# Mutating a minibinder against a stress-response A/B barrel protein

The target was a stress-response A/B barrel domain-containing protein from Hyphomicrobiales, possibly a single domain of it: MIQHCVFLRFKAAVQEAEKQAIYAAIADLKDVVPGMLEVKAGANVSPEGLASGYNDGFIVTFEDEMVRDYYLKHPKHVEVGERIVGATDGGLAGILVFDLAH

The starting binder had 80 residues: MSSLRRRLERIERENERRAAALVAAFRERFEREMGRPVPEEFTPLLEKLAEHLRVSPPEDDDFAIEVYFRHIRRWVERNQ

A model of the two together, with the target as the first chain:
């Protein structure tokens, strides 16, 4: 089981509708990535003040590493990834990825 | 334009035949390894695989096929 955690620093001008459209596009990949189990997305609600500007994100649950790797190279994921980079503050610098195996 | 169109149509037909052959081989392998045919509820999923195979580079075929195969096998194992 893989939890693929993606934490985002969206540009200030990015509207909530665009964030939700990005998350919907990620969730649509479930139709073409067998073993992509769940997508959870939303705002960082931690009260600790330790977000470092990563105030939004999503978590994708995969059956295993092979499914996660297939997801990452899927053309539809590459398209959404480019959309995310265009929406983040500093491009790739605004994206933090953490994969947890269990 | 006519020459280009005929070349594109030939490529499309070749990709369709390749994807169909790979899906047929998938079903044969599944029956051989699992002792039963692929469950009918996975026909739409195998159509998604065929769509991917028609447009993706052939060197990625084995990767896509294995992801789909392992998923269906796990489902069958859990639901038996």
């Amino acid at each position: 089981m893989i939890q693929h955690c993606v934490f985002l620093r969206f540009k200030a001008a990015v509207q909530e509708a665009e964030k939700q459209a990005i998350y919907a596009a990620i969730a649509d990949l479930k139709d073409v990535v067998p073993g992509m189990l769940e997508v959870k997305a939303g705002a960082n609600v931690s009260p600790e003040g330790l977000a470092s500007g990563y105030n939004d994100g999503f978590i994708v649950t995969f059956e295993d590493e092979m499914v996660r790797d297939y997801y990452l190279k899927h053309p539809k994921h590459v398209e959404v990834g480019e959309r995310i980079v265009g929406a983040t503050d500093g491009g790739l610098a605004g994206i933090l990825v953490f994969d947890l195996a269990h | 334009m006519s020459s280009l169109r005929r070349r594109l149509e030939r490529i499309e037909r070749e990709n369709e035949r390749r994807a169909a052959a790979l899906v047929a081989a998938f079903r044969e392998r599944f029956e051989r390894e699992m002792g039963r045919p692929v469950p009918e509820e996975f026909t739409p999923l195998l159509e998604k695989l065929a769509e991917h195979l028609r447009v993706s580079p052939p060197e990625d075929d084995d990767f896509a096929i294995e992801v789909y195969f392992r998923h269906i096998r796990r489902w069958v194992e859990r639901n038996q």

The site on the target combined a hydrophobic patch (Val32, Pro34, Met66, Tyr70) with acidic loop residues (Glu63, Asp64) and the stretch from Lys73 to Lys76. The binder's helix 3 made most of the starting contacts, through positions between 60 and 74, while helix 2 contributed Leu45 and His52.

All structures and binding outcomes here were predicted by computation, and none was measured. Each variant was built on the best design so far, called the baseline, and mutations always refer to the binder.

## 1. Arg70Phe

Arg70Phe came out behind the starting design in the prediction. On helix 3, the arginine had formed a salt bridge with target Asp64 and rested against Met66. Phenylalanine offers packing surface but no charge, so losing the bridge may explain the result, although the model could not place this variant reliably.

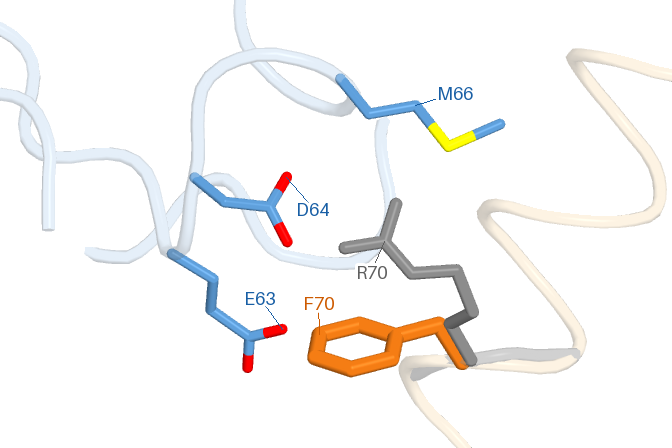
Arg70Phe overlaid on the earlier pose, with the old side chain gray, the new one orange, and target Glu63, Asp64 and Met66 blue. In every panel, a dashed line is a polar contact in that particular model; some don't hold up in repeat predictions, and the text doesn't count them.

## 2. Val67Asn

With Val67Asn, the binder was predicted to bind more weakly. This helix 3 valine had sat against target Met66 and Tyr70. No dependable binding geometry emerged for the variant, but burying a polar amide against those side chains would probably be costly.

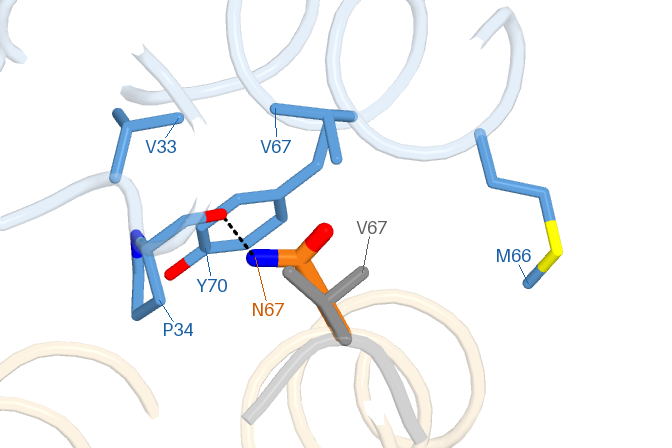
Val67Asn among target Val33, Pro34, Met66, Val67 and Tyr70.

## 3. Leu45Phe, Ala64Leu and Arg74Met

Together, Leu45Phe, Ala64Leu and Arg74Met made binding less likely, by the model. Leu45 had touched target Pro34, Ala64 had met target Tyr70, and Arg74 had paired with target Glu63 and Asp64. The new arrangement was uncertain. Either added bulk or lost charge could have been responsible.

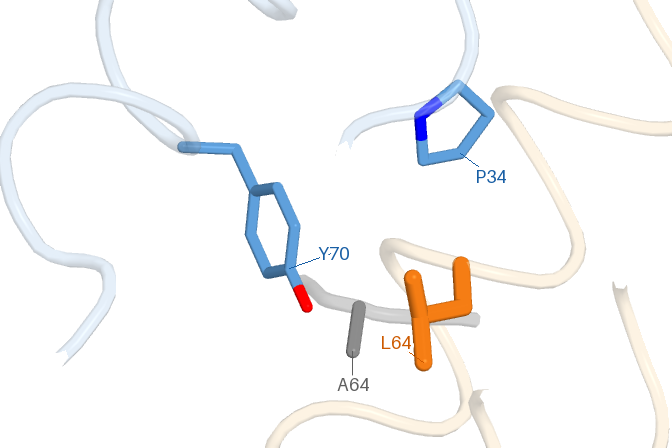
Ala64Leu beside target Pro34 and Tyr70.

## 4. Asp60Tyr

Asp60Tyr finished about level in the prediction and was not kept. It removed a salt bridge from helix 3 to target Lys73, and the tyrosine's contacts could not be assigned with confidence. That bridge may have contributed little at this stage.

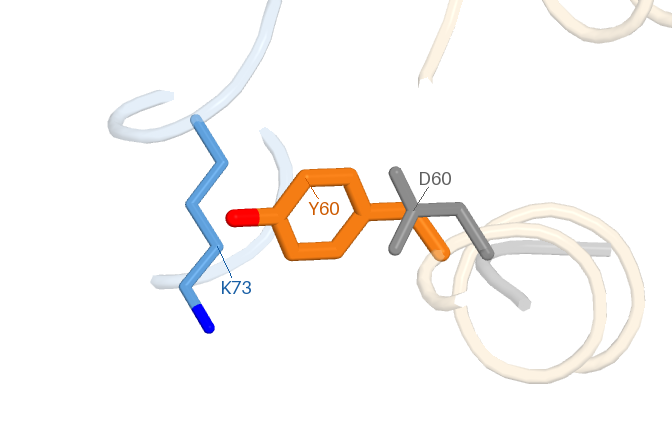
Asp60Tyr near target Lys73.

## 5. Tyr68Phe

Tyr68Phe was predicted to bind more tightly and became the baseline. The helix 3 ring still lay against target Pro34 and Tyr70, but without its hydroxyl it lost a hydrogen bond to the target's Val32 backbone.

Elsewhere, binder His52 gained a hydrogen bond to target Tyr70 and contact with His74, while binder His71 lost its hydrogen bond to the target's Gly35 backbone. The two backbone bonds were apparently dispensable, perhaps because the interface could settle differently without them.

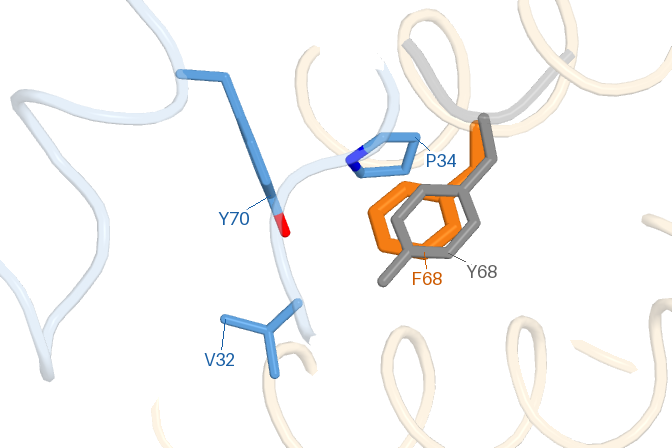
Tyr68Phe with target Val32, Pro34 and Tyr70.

## 6. Leu45Lys, Arg70Ala and Arg74Tyr

The combination of Leu45Lys, Arg70Ala and Arg74Tyr fell far behind in the prediction. It put a charge where leucine had met target Pro34 and removed both arginines that paired with the target's acidic loop. Each change is a plausible liability, but the model found no convincing pose and their effects cannot be separated.

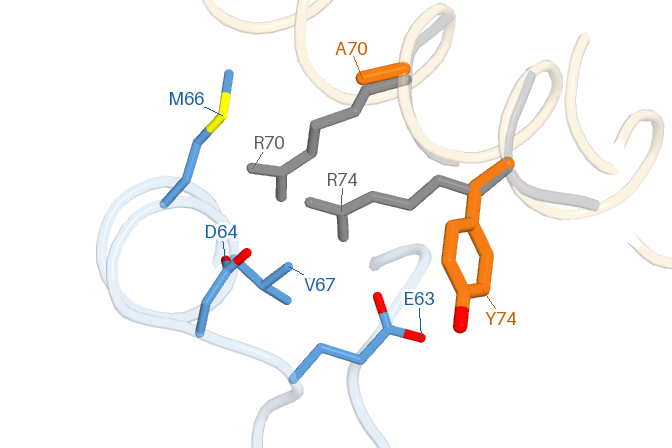
Arg74Tyr and Arg70Ala overlaid on the earlier pose, with target Glu63, Asp64, Met66 and Val67.

## 7. Val67Ala

Val67Ala left the binder far less likely to bind, by the model. Alanine lacks the two methyl groups with which valine had reached target Met66 and Tyr70. Its placement was unresolved, but alongside the asparagine result, this suggests that the position needs both nonpolar character and enough volume.

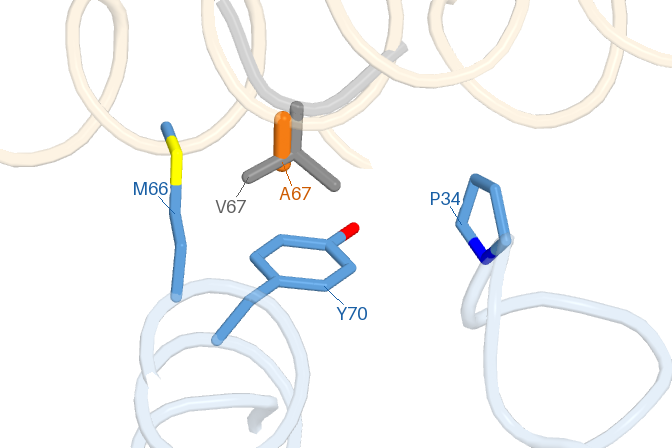
Val67Ala facing target Pro34, Met66 and Tyr70.

## 8. Arg70Gly

Weaker binding was predicted for Arg70Gly. Glycine can supply neither the salt bridge to target Asp64 nor side-chain packing against Met66, and it tends to destabilize helices. Any of these could have mattered, and there was no trustworthy pose to distinguish them.

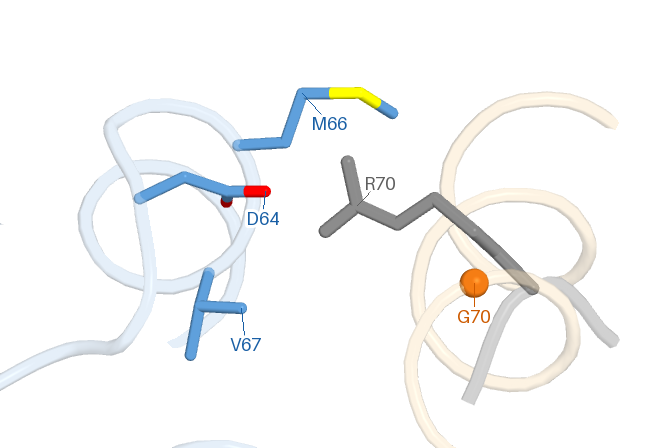
Arg70Gly near target Asp64, Met66 and Val67.

## 9. Arg70Gln

Arg70Gln came out behind the baseline in the prediction. Glutamine made no bridge to target Asp64 and only grazed Met66. Binder Lys48 also lost contact with target Val32, as did binder His52 with target His74. Since glutamine is polar and comfortable in helices, the missing charge or reach was the likelier problem.

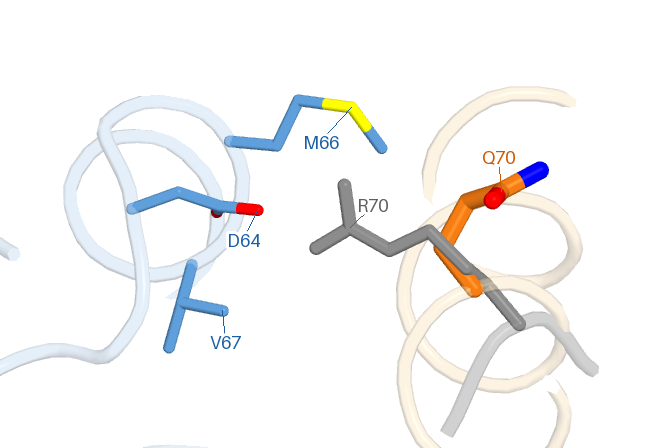
Arg70Gln alongside target Asp64, Met66 and Val67.

## 10. Glu66Ile

Glu66Ile left predicted binding about the same, so the baseline stood. Both side chains leaned on target Met66 from helix 3. Glutamate's methylene groups may already have provided what that contact needed.

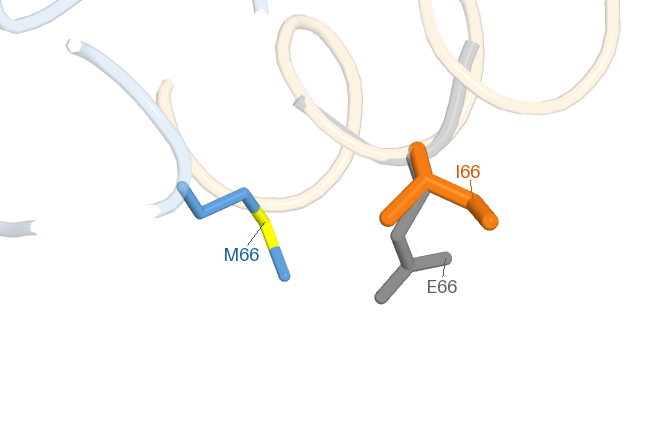
Glu66Ile against target Met66.

## 11. Phe68Asn

Phe68Asn was more likely to bind, by the model, and was carried forward. Asparagine kept the contact with target Pro34 and replaced ring packing against Tyr70 with a hydrogen bond. Binder Val55 also reached target Pro75. An aromatic ring was evidently unnecessary here, and a small amide may suit the spot because it has a polar partner.

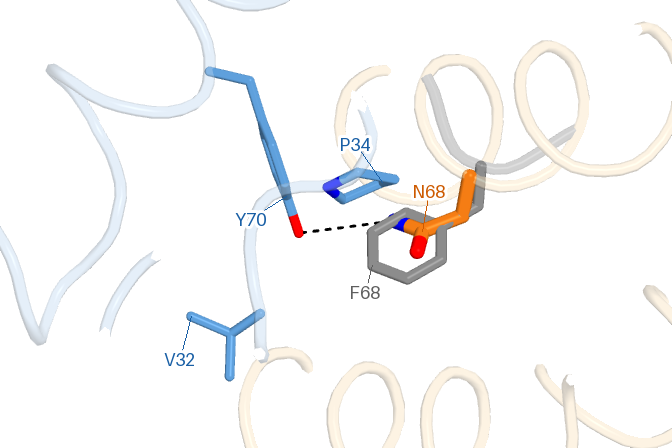
Phe68Asn with target Val32, Pro34 and Tyr70.

## 12. Lys48Asp, Phe63Met and Glu66Thr

The combination of Lys48Asp, Phe63Met and Glu66Thr came out far ahead in the prediction and became the baseline. On helix 2, Asp48 retained contact with target Val32 and added a hydrogen bond to His74 and a salt bridge to Lys76. On helix 3, Met63 kept phenylalanine's contacts with target Asp69 and Tyr70 but not Met66 or Lys73. Binder Thr66 still touched target Met66.

Binder Leu45 gained target Val32, binder Arg70 traded packing against target Met66 for a bridge to Glu63, and binder His52 lost its hydrogen bond to target Tyr70 and its His74 contact. Reversing the charge near target Lys76 is an attractive explanation, but no variant tested it alone.

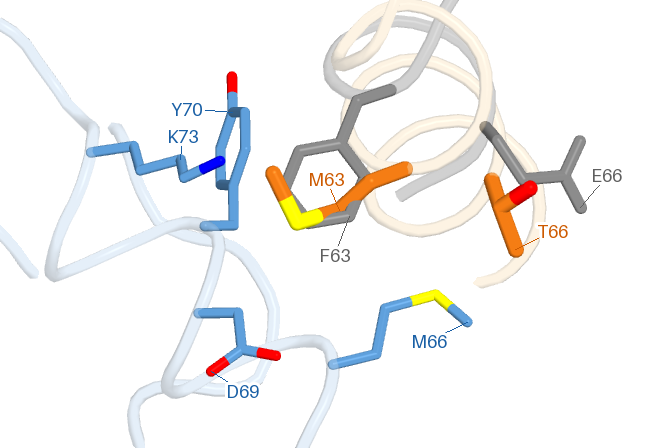
Phe63Met and Glu66Thr with target Met66, Asp69, Tyr70 and Lys73.

## 13. Val67Ala

On this baseline, Val67Ala was predicted to bind far more weakly. Valine had spanned target Pro34, Met66 and Tyr70, whereas alanine reached only Tyr70. Binder Met63 picked up target Lys73, which apparently could not offset an underfilled hydrophobic center.

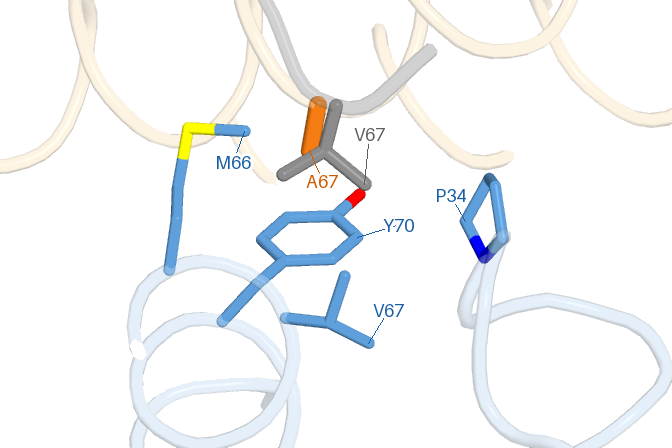
Val67Ala among target Pro34, Met66, Val67 and Tyr70.

## 14. Met63Leu

Met63Leu made little difference to the prediction and was not adopted. Leucine added target Met66 and Lys73 to the existing Asp69 and Tyr70 contacts, while binder Asn68 lost target Pro34. Either hydrophobic side chain seemed adequate.

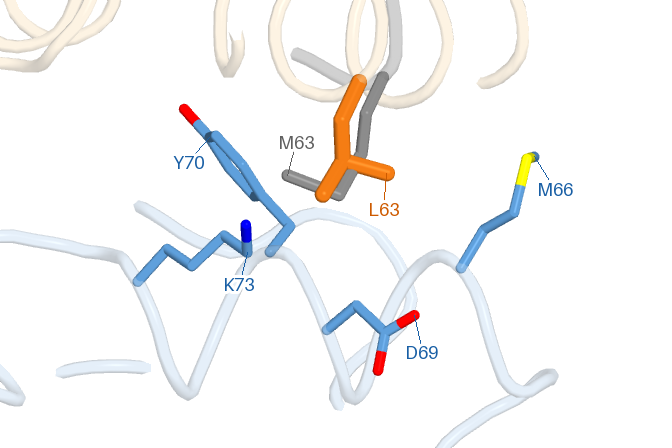
Met63Leu beside target Met66, Asp69, Tyr70 and Lys73.

## 15. Arg70Lys

By the model, Arg70Lys was less likely to bind. Arginine had bridged target Glu63 and Asp64, but lysine held only Asp64, although binder Val67 gained contact with the target's own Val67. Positive charge alone seemed insufficient, probably because arginine's broad guanidinium group engages neighboring carboxylates more readily.

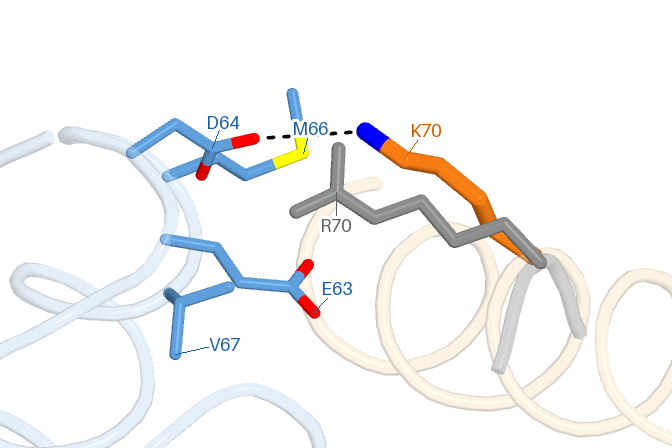
Arg70Lys near target Glu63, Asp64, Met66 and Val67.

## 16. His52Val

His52Val was predicted to bind far more tightly and was kept. From helix 2, histidine had touched target Tyr70 and Pro75, while valine lay against Tyr70 and His74. The histidine had already lost its hydrogen bond, so a compact nonpolar group may have fitted these rings better without burying unpaired polar atoms.

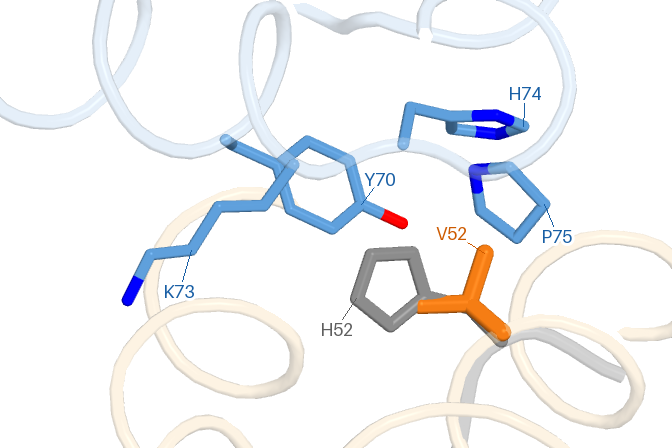
His52Val with target Tyr70, Lys73, His74 and Pro75.

## 17. Leu45Val

Leu45Val dropped far behind in the prediction. Leucine had covered target Val32 and Pro34 from helix 2, but valine made no consistent contact with the target. Being one carbon shorter, it probably could not span the gap.

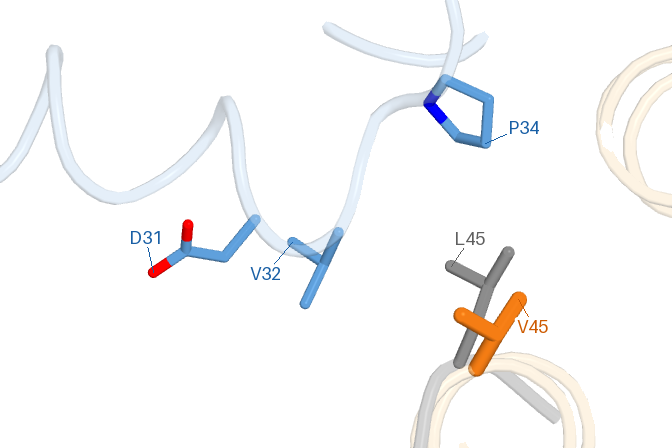
Leu45Val opposite target Asp31, Val32 and Pro34.

## 18. Leu45Tyr

Leu45Tyr lowered the modelled likelihood of binding. Tyrosine still reached target Pro34 but touched Asp31 instead of Val32. Taken with the valine result, this suggests that leucine's shape mattered as well as its length.

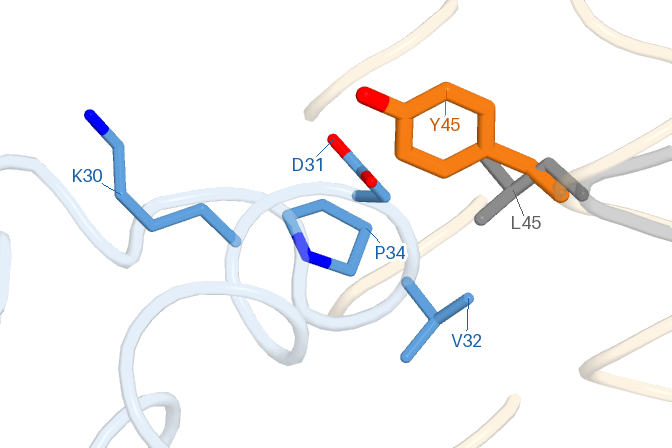
Leu45Tyr beside target Lys30, Asp31, Val32 and Pro34.

## 19. Arg74Lys

Arg74Lys roughly tied with the baseline in the prediction, and arginine stayed. Both residues formed a salt bridge from helix 3 to target Glu63, so either cation seemed sufficient for this pairing.

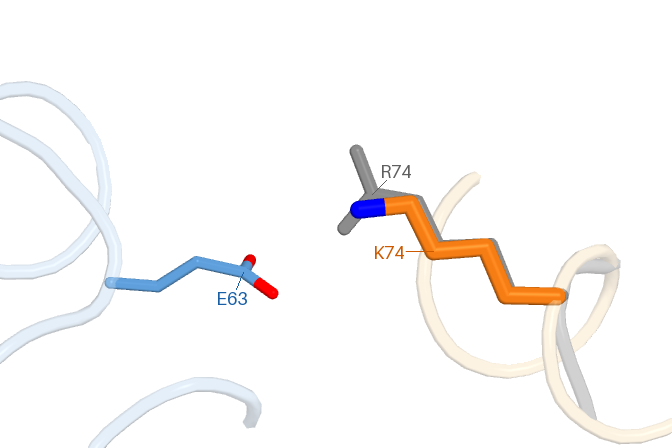
Arg74Lys facing target Glu63.

## The final design and what the target wants

The best design carried Lys48Asp, His52Val, Phe63Met, Glu66Thr and Tyr68Asn (reached through phenylalanine). It came out far ahead of the start in the prediction, with a confidently modelled interface.

Its sequence was: MSSLRRRLERIERENERRAAALVAAFRERFEREMGRPVPEEFTPLLEDLAEVLRVSPPEDDDMAITVNFRHIRRWVERNQ

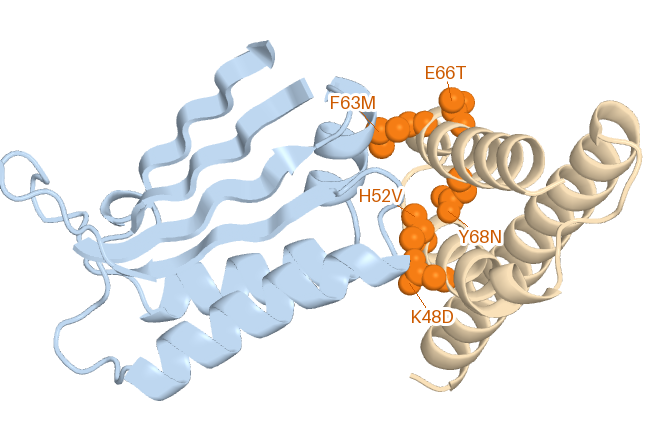
The final complex, with the target pale blue, the binder pale orange and side chains changed from the start as orange spheres.

The predictions favored closely fitted nonpolar residues on the binder: Val67 against target Pro34, Met66 and Tyr70, Leu45 against target Val32 and Pro34, and Val52 against target Tyr70 and His74.

Around these, they favored polar side chains with specific partners. Binder Asn68 hydrogen-bonded to target Tyr70, and binder Arg70 paired with target Glu63 and Asp64. Binder Asp48 complemented target His74 and Lys76, though its benefit was only seen in combination. There was more freedom at binder positions 63 (methionine or leucine), 66 (where several side chains reached target Met66) and 74 (arginine or lysine).

By the model, the binder changes to avoid were shrinking Val67 or making it polar, exchanging Leu45 for a shorter or aromatic residue, and replacing Arg70, even with lysine.